Reading an interface one substitution at a time: a minibinder against a DUF3768 domain-containing protein

The target is a DUF3768 domain-containing protein from Endozoicomonas, and the sequence shown may be one domain of it. The binder is a 78-residue minibinder. Every structure and every binding outcome here is computed; nothing has been measured.

Target sequence: MSEIVKYNDLIRQSLLNLTIKQQLEKAGCRYEINMTASVHHAIENKTGLLQAIAAFDQFNEENDPYGEHDFLNFTFEGHTINAKFDYYAPDLEHGSEDPEDLNKTVRVLTIMLARDYS

Starting binder sequence: PRLLRVTIADAEEVDDAERDAVVAELAPMFTSTDDGNEVVEVRVYRYDAPGVTVLIIAAKLADGSEVKDRIQFFDPNQ

Structure prediction before any mutation:
Amino acid sequence: MSEIVKYNDLIRQSLLNLTIKQQLEKAGCRYEINMTASVHHAIENKTGLLQAIAAFDQFNEENDPYGEHDFLNFTFEGHTINAKFDYYAPDLEHGSEDPEDLNKTVRVLTIMLARDYS
Amino acid sequence: PRLLRVTIADAEEVDDAERDAVVAELAPMFTSTDDGNEVVEVRVYRYDAPGVTVLIIAAKLADGSEVKDRIQFFDPNQ
């Protein structure tokens, strides 16, 4: 079982659950949550958006060919939402040398509108 | 910069009105626990820079432990 998919799912679930946040801390899983200003200002029900991200399970071979659960796309309040994980080294400047290794990785979840330019 | 290393020492604690607004808007992130270890206090800290706002949220639990979390808001066009 890949540590990548396990922790990507746990991080999304932790958006609504402090007990899971404590579990992530005890496991040494470092993560960051980013939201674009466009999502922050456009989405009225932030709690509902976080619930949708936490509960998302519509992964298939077309949209998730590597089975990592690292990209979500869905409609919320009439907006197309993308949520994407990236794996950084602890310096937050370079990509992780081994995304399977928690000690070498910071997992960054970015929540954006599909039209956002990054 | 897309990823900022911001700690509570870099940030300012928000007033009660802003804390309550943040908690109301993002409530599940800071209030949902297992039975018996409930959140007894929430503090919110804010750091602002051009195109970036970081919120650091510290939740104190009934057993004396603390859970810190943060969310960064950024303008991808900055």

The starting design sits on the target in three patches. Its strand 3 lines up beside a target strand: Gln72 and Phe74 share backbone hydrogen bonds with target residues Ile33, Met35 and Ala37, while Phe73 rests on Met35 and His40. Helix 1 and the loop after it cover target helices, with Glu25 pairing with Lys46, and Pro28 and Met29 lying against Leu16, Thr47 and Leu50. Near the N-terminus, Leu3 and Arg5 meet Tyr88, Pro90, Leu92 and Val108. Each variant below is built on the current lead, meaning the best design so far, and compared with it. Try to answer each question before reading on.

The first variant carries valine 42 to isoleucine, in strand 1 of the binder. Val42 has no steady contact with the target. Does this substitution impair binding of the binder to the target?

Prediction: No; binding is left about the same, and the current lead stays as it was. Ile42 makes no steady contact either. A slightly larger greasy side chain away from the interface probably has little to act on.

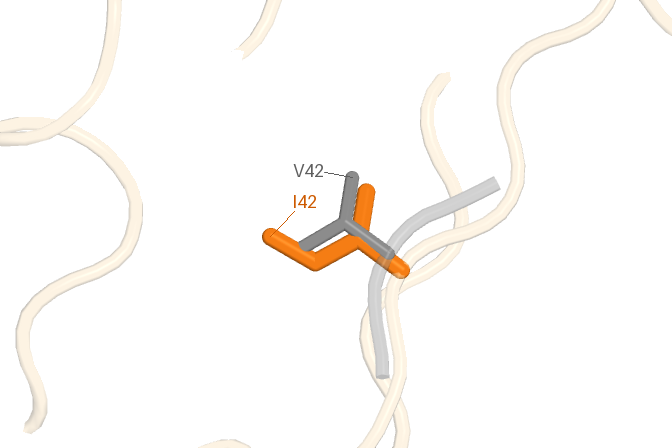
Close-up of valine 42 to isoleucine, with the old side chain in gray and the new one in orange; no target residue, which would be blue, is close enough to be drawn. The close-ups each come from a single predicted structure, whose polar contacts are dashed; the text counts only contacts that most of the models share.

Next comes alanine 62 to lysine, in a binder loop. Ala62 also has no steady contact with the target. Does this variant bind more tightly than the current lead?

Prediction: No; binding is essentially unchanged, and the substitution is not carried forward. Lys62 finds no steady partner on the target, so its added charge likely goes unused.

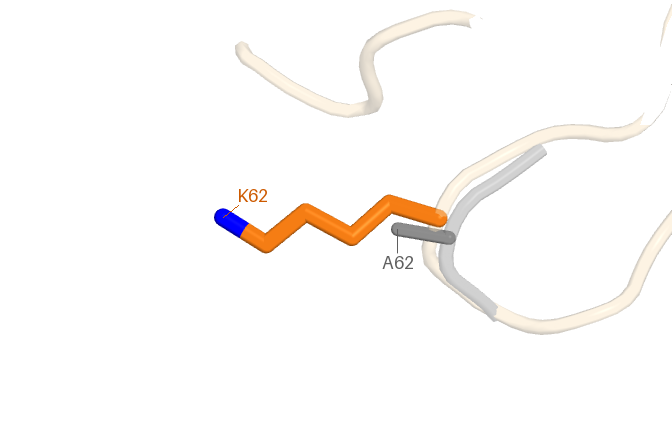
Close-up of alanine 62 to lysine; no target residue is close enough to be drawn.

This variant pairs two strand 3 substitutions: glutamine 72 to leucine and phenylalanine 73 to histidine. Gln72 shares backbone hydrogen bonds with Ile33 and Met35 and lies against Asn34; Phe73 touches Met35 and His40. Statement: together they would impair recognition of the target. True?

Prediction: True, recognition would be severely impaired, and the lead is kept. Leu72 retains its partner's contacts, but His73 keeps only His40 and loses Met35. Leu3 also loses its contacts with Tyr88, Leu92 and Val108. A more polar ring may suit Met35 poorly, though the pair leaves each substitution's share unknown.

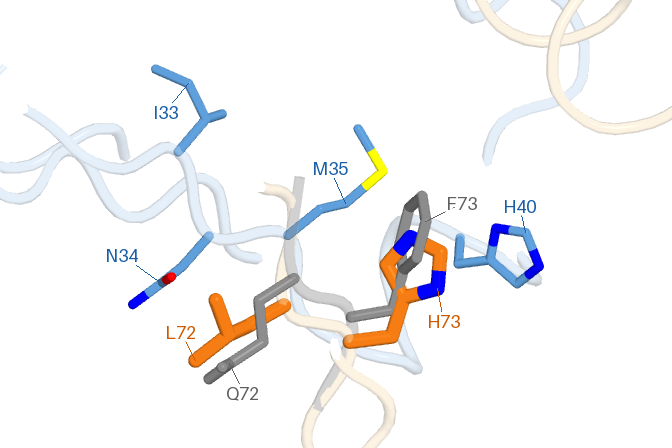
Close-up of glutamine 72 to leucine and phenylalanine 73 to histidine, with target residues Ile33, Asn34, Met35 and His40.

Here position 73 changes alone: phenylalanine 73 to lysine, again replacing the ring that rests on Met35 and His40. True or false: this would cost the binder some of its binding to the target?

Prediction: True, and the loss is large; the lead stays. The model gives no reliable placement for this variant, so its contacts cannot be read. A plausible inference is that a charged chain is a poor substitute for an aromatic ring beside Met35.

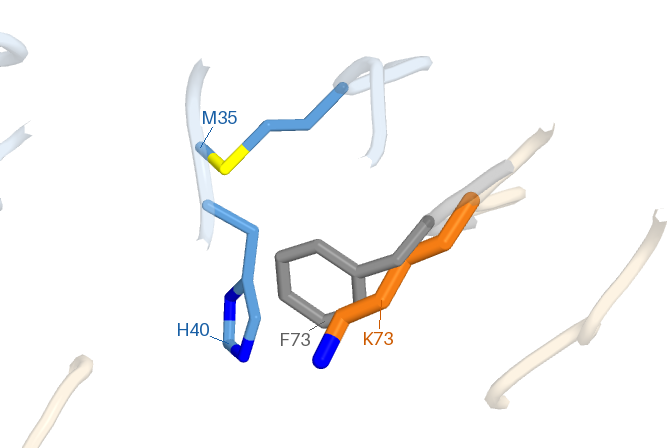
Close-up of phenylalanine 73 to lysine, with target residues Met35 and His40.

In helix 1, glutamic acid 25 to aspartic acid shortens an acidic side chain. Glu25 forms a salt bridge with Lys46, and its backbone hydrogen-bonds to Thr47. Does the substitution leave binding unchanged?

Prediction: Yes, about unchanged, so the lead keeps Glu25. Asp25 still pairs with Lys46, although the backbone bond to Thr47 is gone. Keeping the negative charge opposite a lysine probably matters more than the exact length.

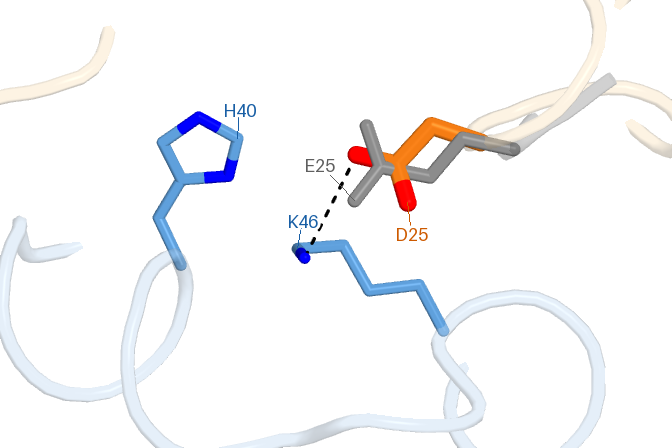
Close-up of glutamic acid 25 to aspartic acid, with target residues His40 and Lys46.

Back in strand 3, the substitution is aspartic acid 69 to threonine. Asp69 forms a salt bridge with the target's Lys21. Is binding better after it, or not?

Prediction: Better, yes. This variant becomes the current lead, and Thr69 is carried forward. Thr69 still touches Lys21 but gives up the salt bridge, while the backbone of Met29 gains a hydrogen bond to Lys21. The contacts do not fully explain the gain; they show only that this salt bridge is dispensable.

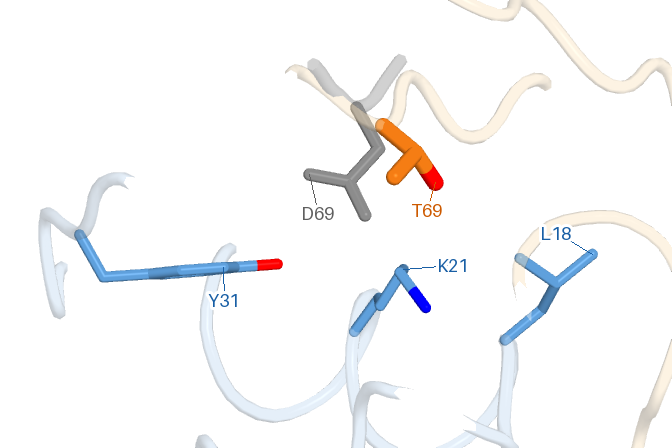
Close-up of aspartic acid 69 to threonine, with target residues Leu18, Lys21 and Tyr31.

Leucine 61 to glycine removes a side chain in strand 2. Leu61 makes only marginal contact with the target's Leu18 and Gln22. Does this substitution impair binding?

Prediction: Yes, binding is impaired, and Leu61 stays. Gly61 has no steady contact, and the backbone of Asp34 loses its hydrogen bond to Thr19. Losing greasy bulk may weaken the support for this patch, though so small a direct contact is thin evidence.

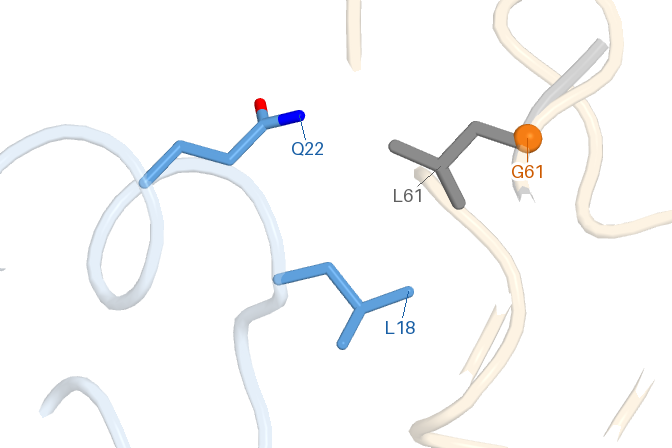
Close-up of leucine 61 to glycine, with target residues Leu18 and Gln22.

Leucine 3 to methionine alters the N-terminal loop, where Leu3 lies against Tyr88, Leu92 and Val108. Does this variant bind more tightly than the current lead?

Prediction: No, binding is essentially unchanged, and Leu3 remains for now. Met3 keeps Leu92 and Val108, swaps Tyr88 for Glu32 and Asn34, and remains greasy, which likely explains the even result.

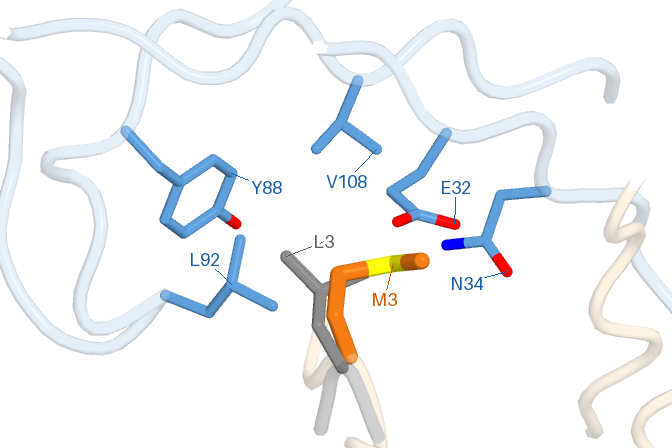
Close-up of leucine 3 to methionine, with target residues Glu32, Asn34, Tyr88, Leu92 and Val108.

Aspartic acid 34 to glutamic acid keeps the charge but lengthens the side chain. In the loop after helix 1, Asp34 hydrogen-bonds to Asn17 through its side chain and to Thr19 through its backbone. Statement: this would impair recognition of the target. True?

Prediction: True, recognition would be impaired, and Asp34 is kept. Glu34 only grazes Thr19 and Gln22, and both hydrogen bonds vanish. Nearby, Ser32 loses its backbone pairing with Leu18. The longer side chain probably fits this tight spot less well.

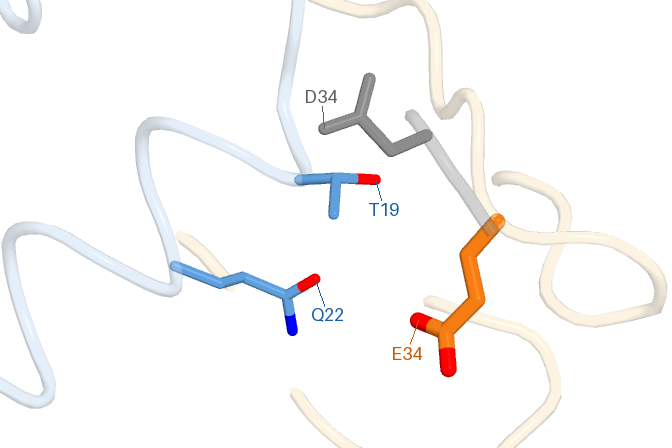
Close-up of aspartic acid 34 to glutamic acid, with the old binder laid onto the new pose and target residues Thr19 and Gln22.

Arginine 70 to leucine, in strand 3, replaces a positive side chain that forms a salt bridge with the target's Glu32. True or false: this would cost the binder some of its binding?

Prediction: True, binding is lost, and Arg70 stays. Leu70 only skims Glu32 and Ile33. A greasy side chain cannot answer the negative charge of Glu32, which is the likely reason.

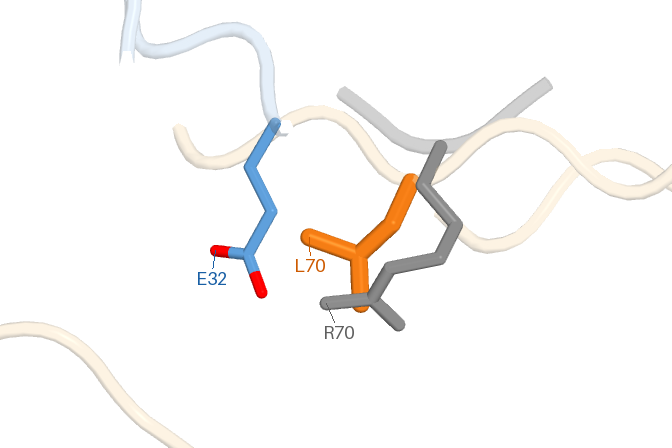
Close-up of arginine 70 to leucine, with target residue Glu32.

Arginine 5 to glutamine changes another positive residue, in the N-terminal loop. The side chain of Arg5 hydrogen-bonds to the backbone of Pro90 and lies against Leu92. Does this leave binding unchanged?

Prediction: Yes, about unchanged, so the lead keeps Arg5. Gln5 holds on to Leu92 but loses the bond to Pro90. Asp34 gains a side-chain hydrogen bond to Thr19, which may offset the loss.

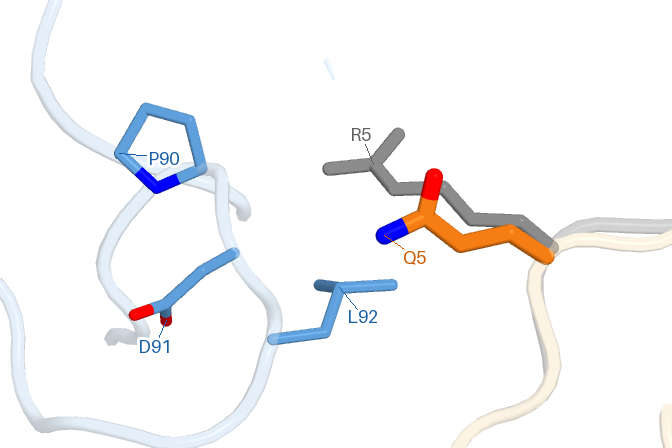
Close-up of arginine 5 to glutamine, with target residues Pro90, Asp91 and Leu92.

Two substitutions arrive together: leucine 3 to isoleucine in the N-terminal loop, and leucine 26 to phenylalanine in helix 1. Leu3 touches Tyr88, Leu92 and Val108; Leu26 touches Lys46. Is binding better after them, or not?

Prediction: Better, yes, and both are carried forward in the new current lead. Ile3 now meets Glu32, Asn34, Leu92 and Val108, while Phe26 still covers Lys46. Both positions stay greasy, and the backbone bonds around Met29 to Ser32 rearrange. The pair cannot show which substitution helps.

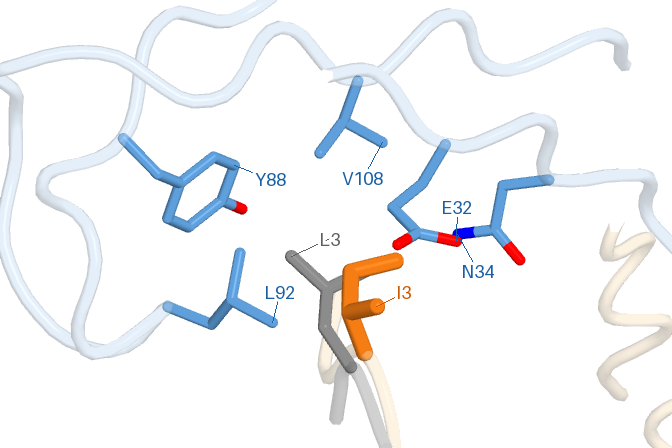
Close-up of leucine 3 to isoleucine, with target residues Glu32, Asn34, Tyr88, Leu92 and Val108.

Proline 28 to glutamic acid puts a charge in helix 1, where Pro28 lies against Leu16 and Thr47. Does this substitution impair binding?

Prediction: No; binding is left about the same, and Pro28 stays in the lead. Glu28 only brushes Leu16 and Thr47. Some loop hydrogen bonds disappear while others form, among them one from Asp34 to Asn17, so gains and losses may roughly cancel.

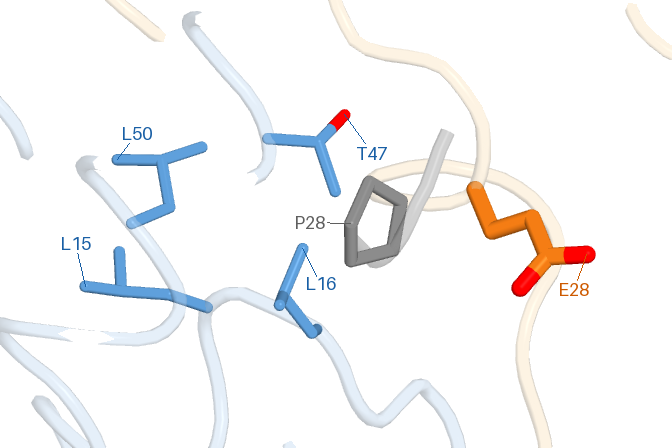
Close-up of proline 28 to glutamic acid, with target residues Leu15, Leu16, Thr47 and Leu50.

Proline 76 to arginine affects the loop near the C-terminus. Pro76 touches Thr36, Asp116 and Tyr117. Does the variant bind more tightly than the current lead?

Prediction: No; binding is weaker, and Pro76 is kept. Arg76 actually gains hydrogen bonds to Tyr117 and to the backbone of Asp116, but loses Thr36. The contacts do not explain the result well; more hydrogen bonds need not mean better predicted binding.

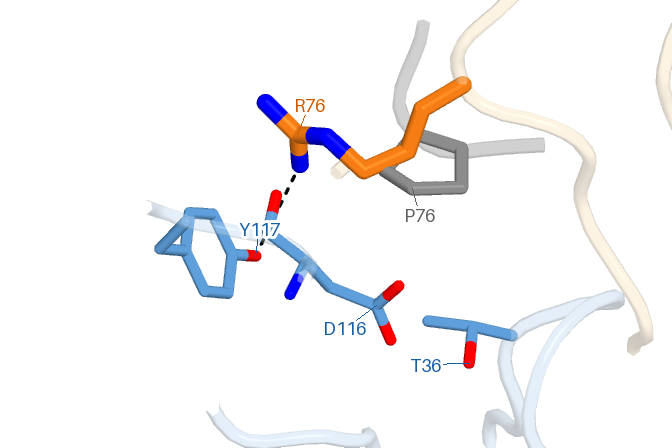
Close-up of proline 76 to arginine, with target residues Thr36, Asp116 and Tyr117.

Phenylalanine 30 to valine trims a large ring in helix 1. Phe30 makes only slight contact with the target's Leu18. Statement: this would impair recognition of the target. True?

Prediction: Not true; recognition would improve, and Val30 is carried forward in the new current lead. Val30 touches Leu18 just as lightly. Around it, Asp34 gains side-chain hydrogen bonds to Asn17 and Thr19, and Ser32 regains its backbone pairing with Leu18. A smaller side chain may let the loop settle closer, though that is only an inference.

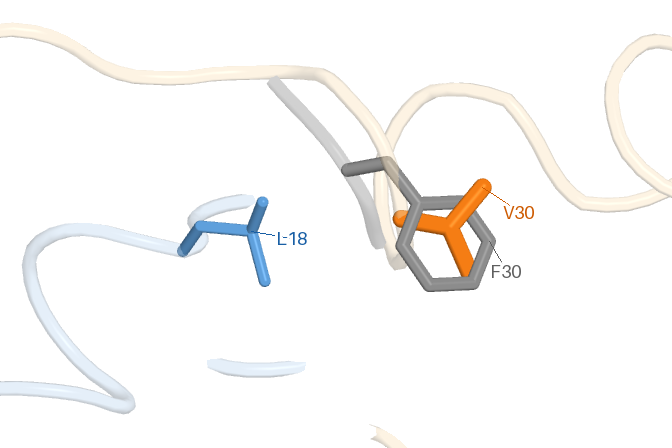
Close-up of phenylalanine 30 to valine, with target residue Leu18.

Another pair: glutamic acid 25 to tyrosine in helix 1, and glutamine 72 to serine in strand 3. Glu25 has its salt bridge with Lys46; Gln72 has its backbone pairing with Ile33 and Met35 plus a side-chain hydrogen bond to Asn34. True or false: together they would cost the binder some of its binding?

Prediction: True, and the loss is large, so neither is kept. Tyr25 still touches Lys46 but without the salt bridge. Ser72 keeps the backbone pairing but not the bond to Asn34. Losing a charge pair and a polar contact fits the drop, but how the two share the blame is unknown.

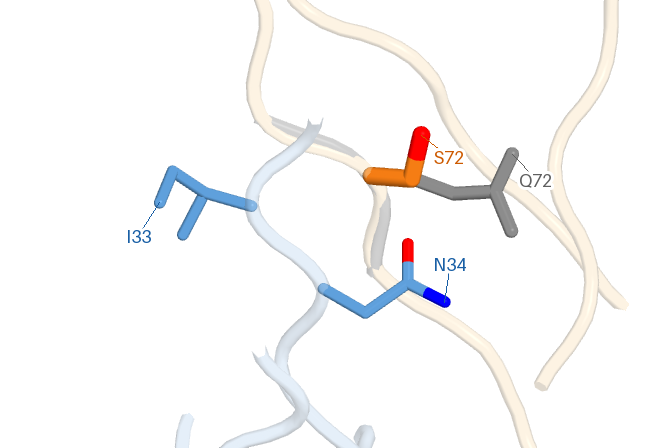
Close-up of glutamine 72 to serine, with target residues Ile33 and Asn34.

The best design overall is therefore the phenylalanine 30 to valine variant, which also carries Ile3, Phe26 and Thr69. It is predicted to bind far better than the starting design, through a confidently modelled interface.

Final binder sequence: PRILRVTIADAEEVDDAERDAVVAEFAPMVTSTDDGNEVVEVRVYRYDAPGVTVLIIAAKLADGSEVKTRIQFFDPNQ

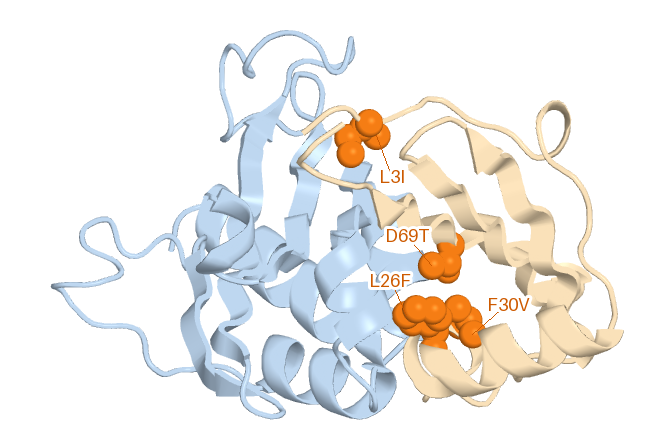
The whole final complex, with the target in pale blue, the binder in pale orange, and the side chains that differ from the start shown as orange spheres.

What does this target want from a binder? The predictions favor a strand 3 that pairs with the target's Ile33 to Ala37 strand, with an aromatic ring at 73 over Met35 and His40; lysine there is heavily penalized. At 70 they favor a positive side chain facing Glu32, not a greasy one. At 72, glutamine is the safe choice, though both replacements were tested only in pairs. At 69, threonine is favored over an acid, even beside Lys21.

In helix 1, an acid at 25 suits Lys46, and aspartic acid serves about as well as glutamic acid. Valine is favored over phenylalanine at 30. In the loop that follows, position 34 wants the short acid, not the longer one. Leucine 61 and proline 76 are best left alone. The N-terminal loop accepts greasy side chains at 3; isoleucine there and phenylalanine at 26 came with a gain, but only together. Positions 5, 28, 42 and 62 tolerated the single changes tried. Above all, the predictions warn against judging a substitution by counting its contacts: one salt bridge proved expendable, and new hydrogen bonds at 76 did not help.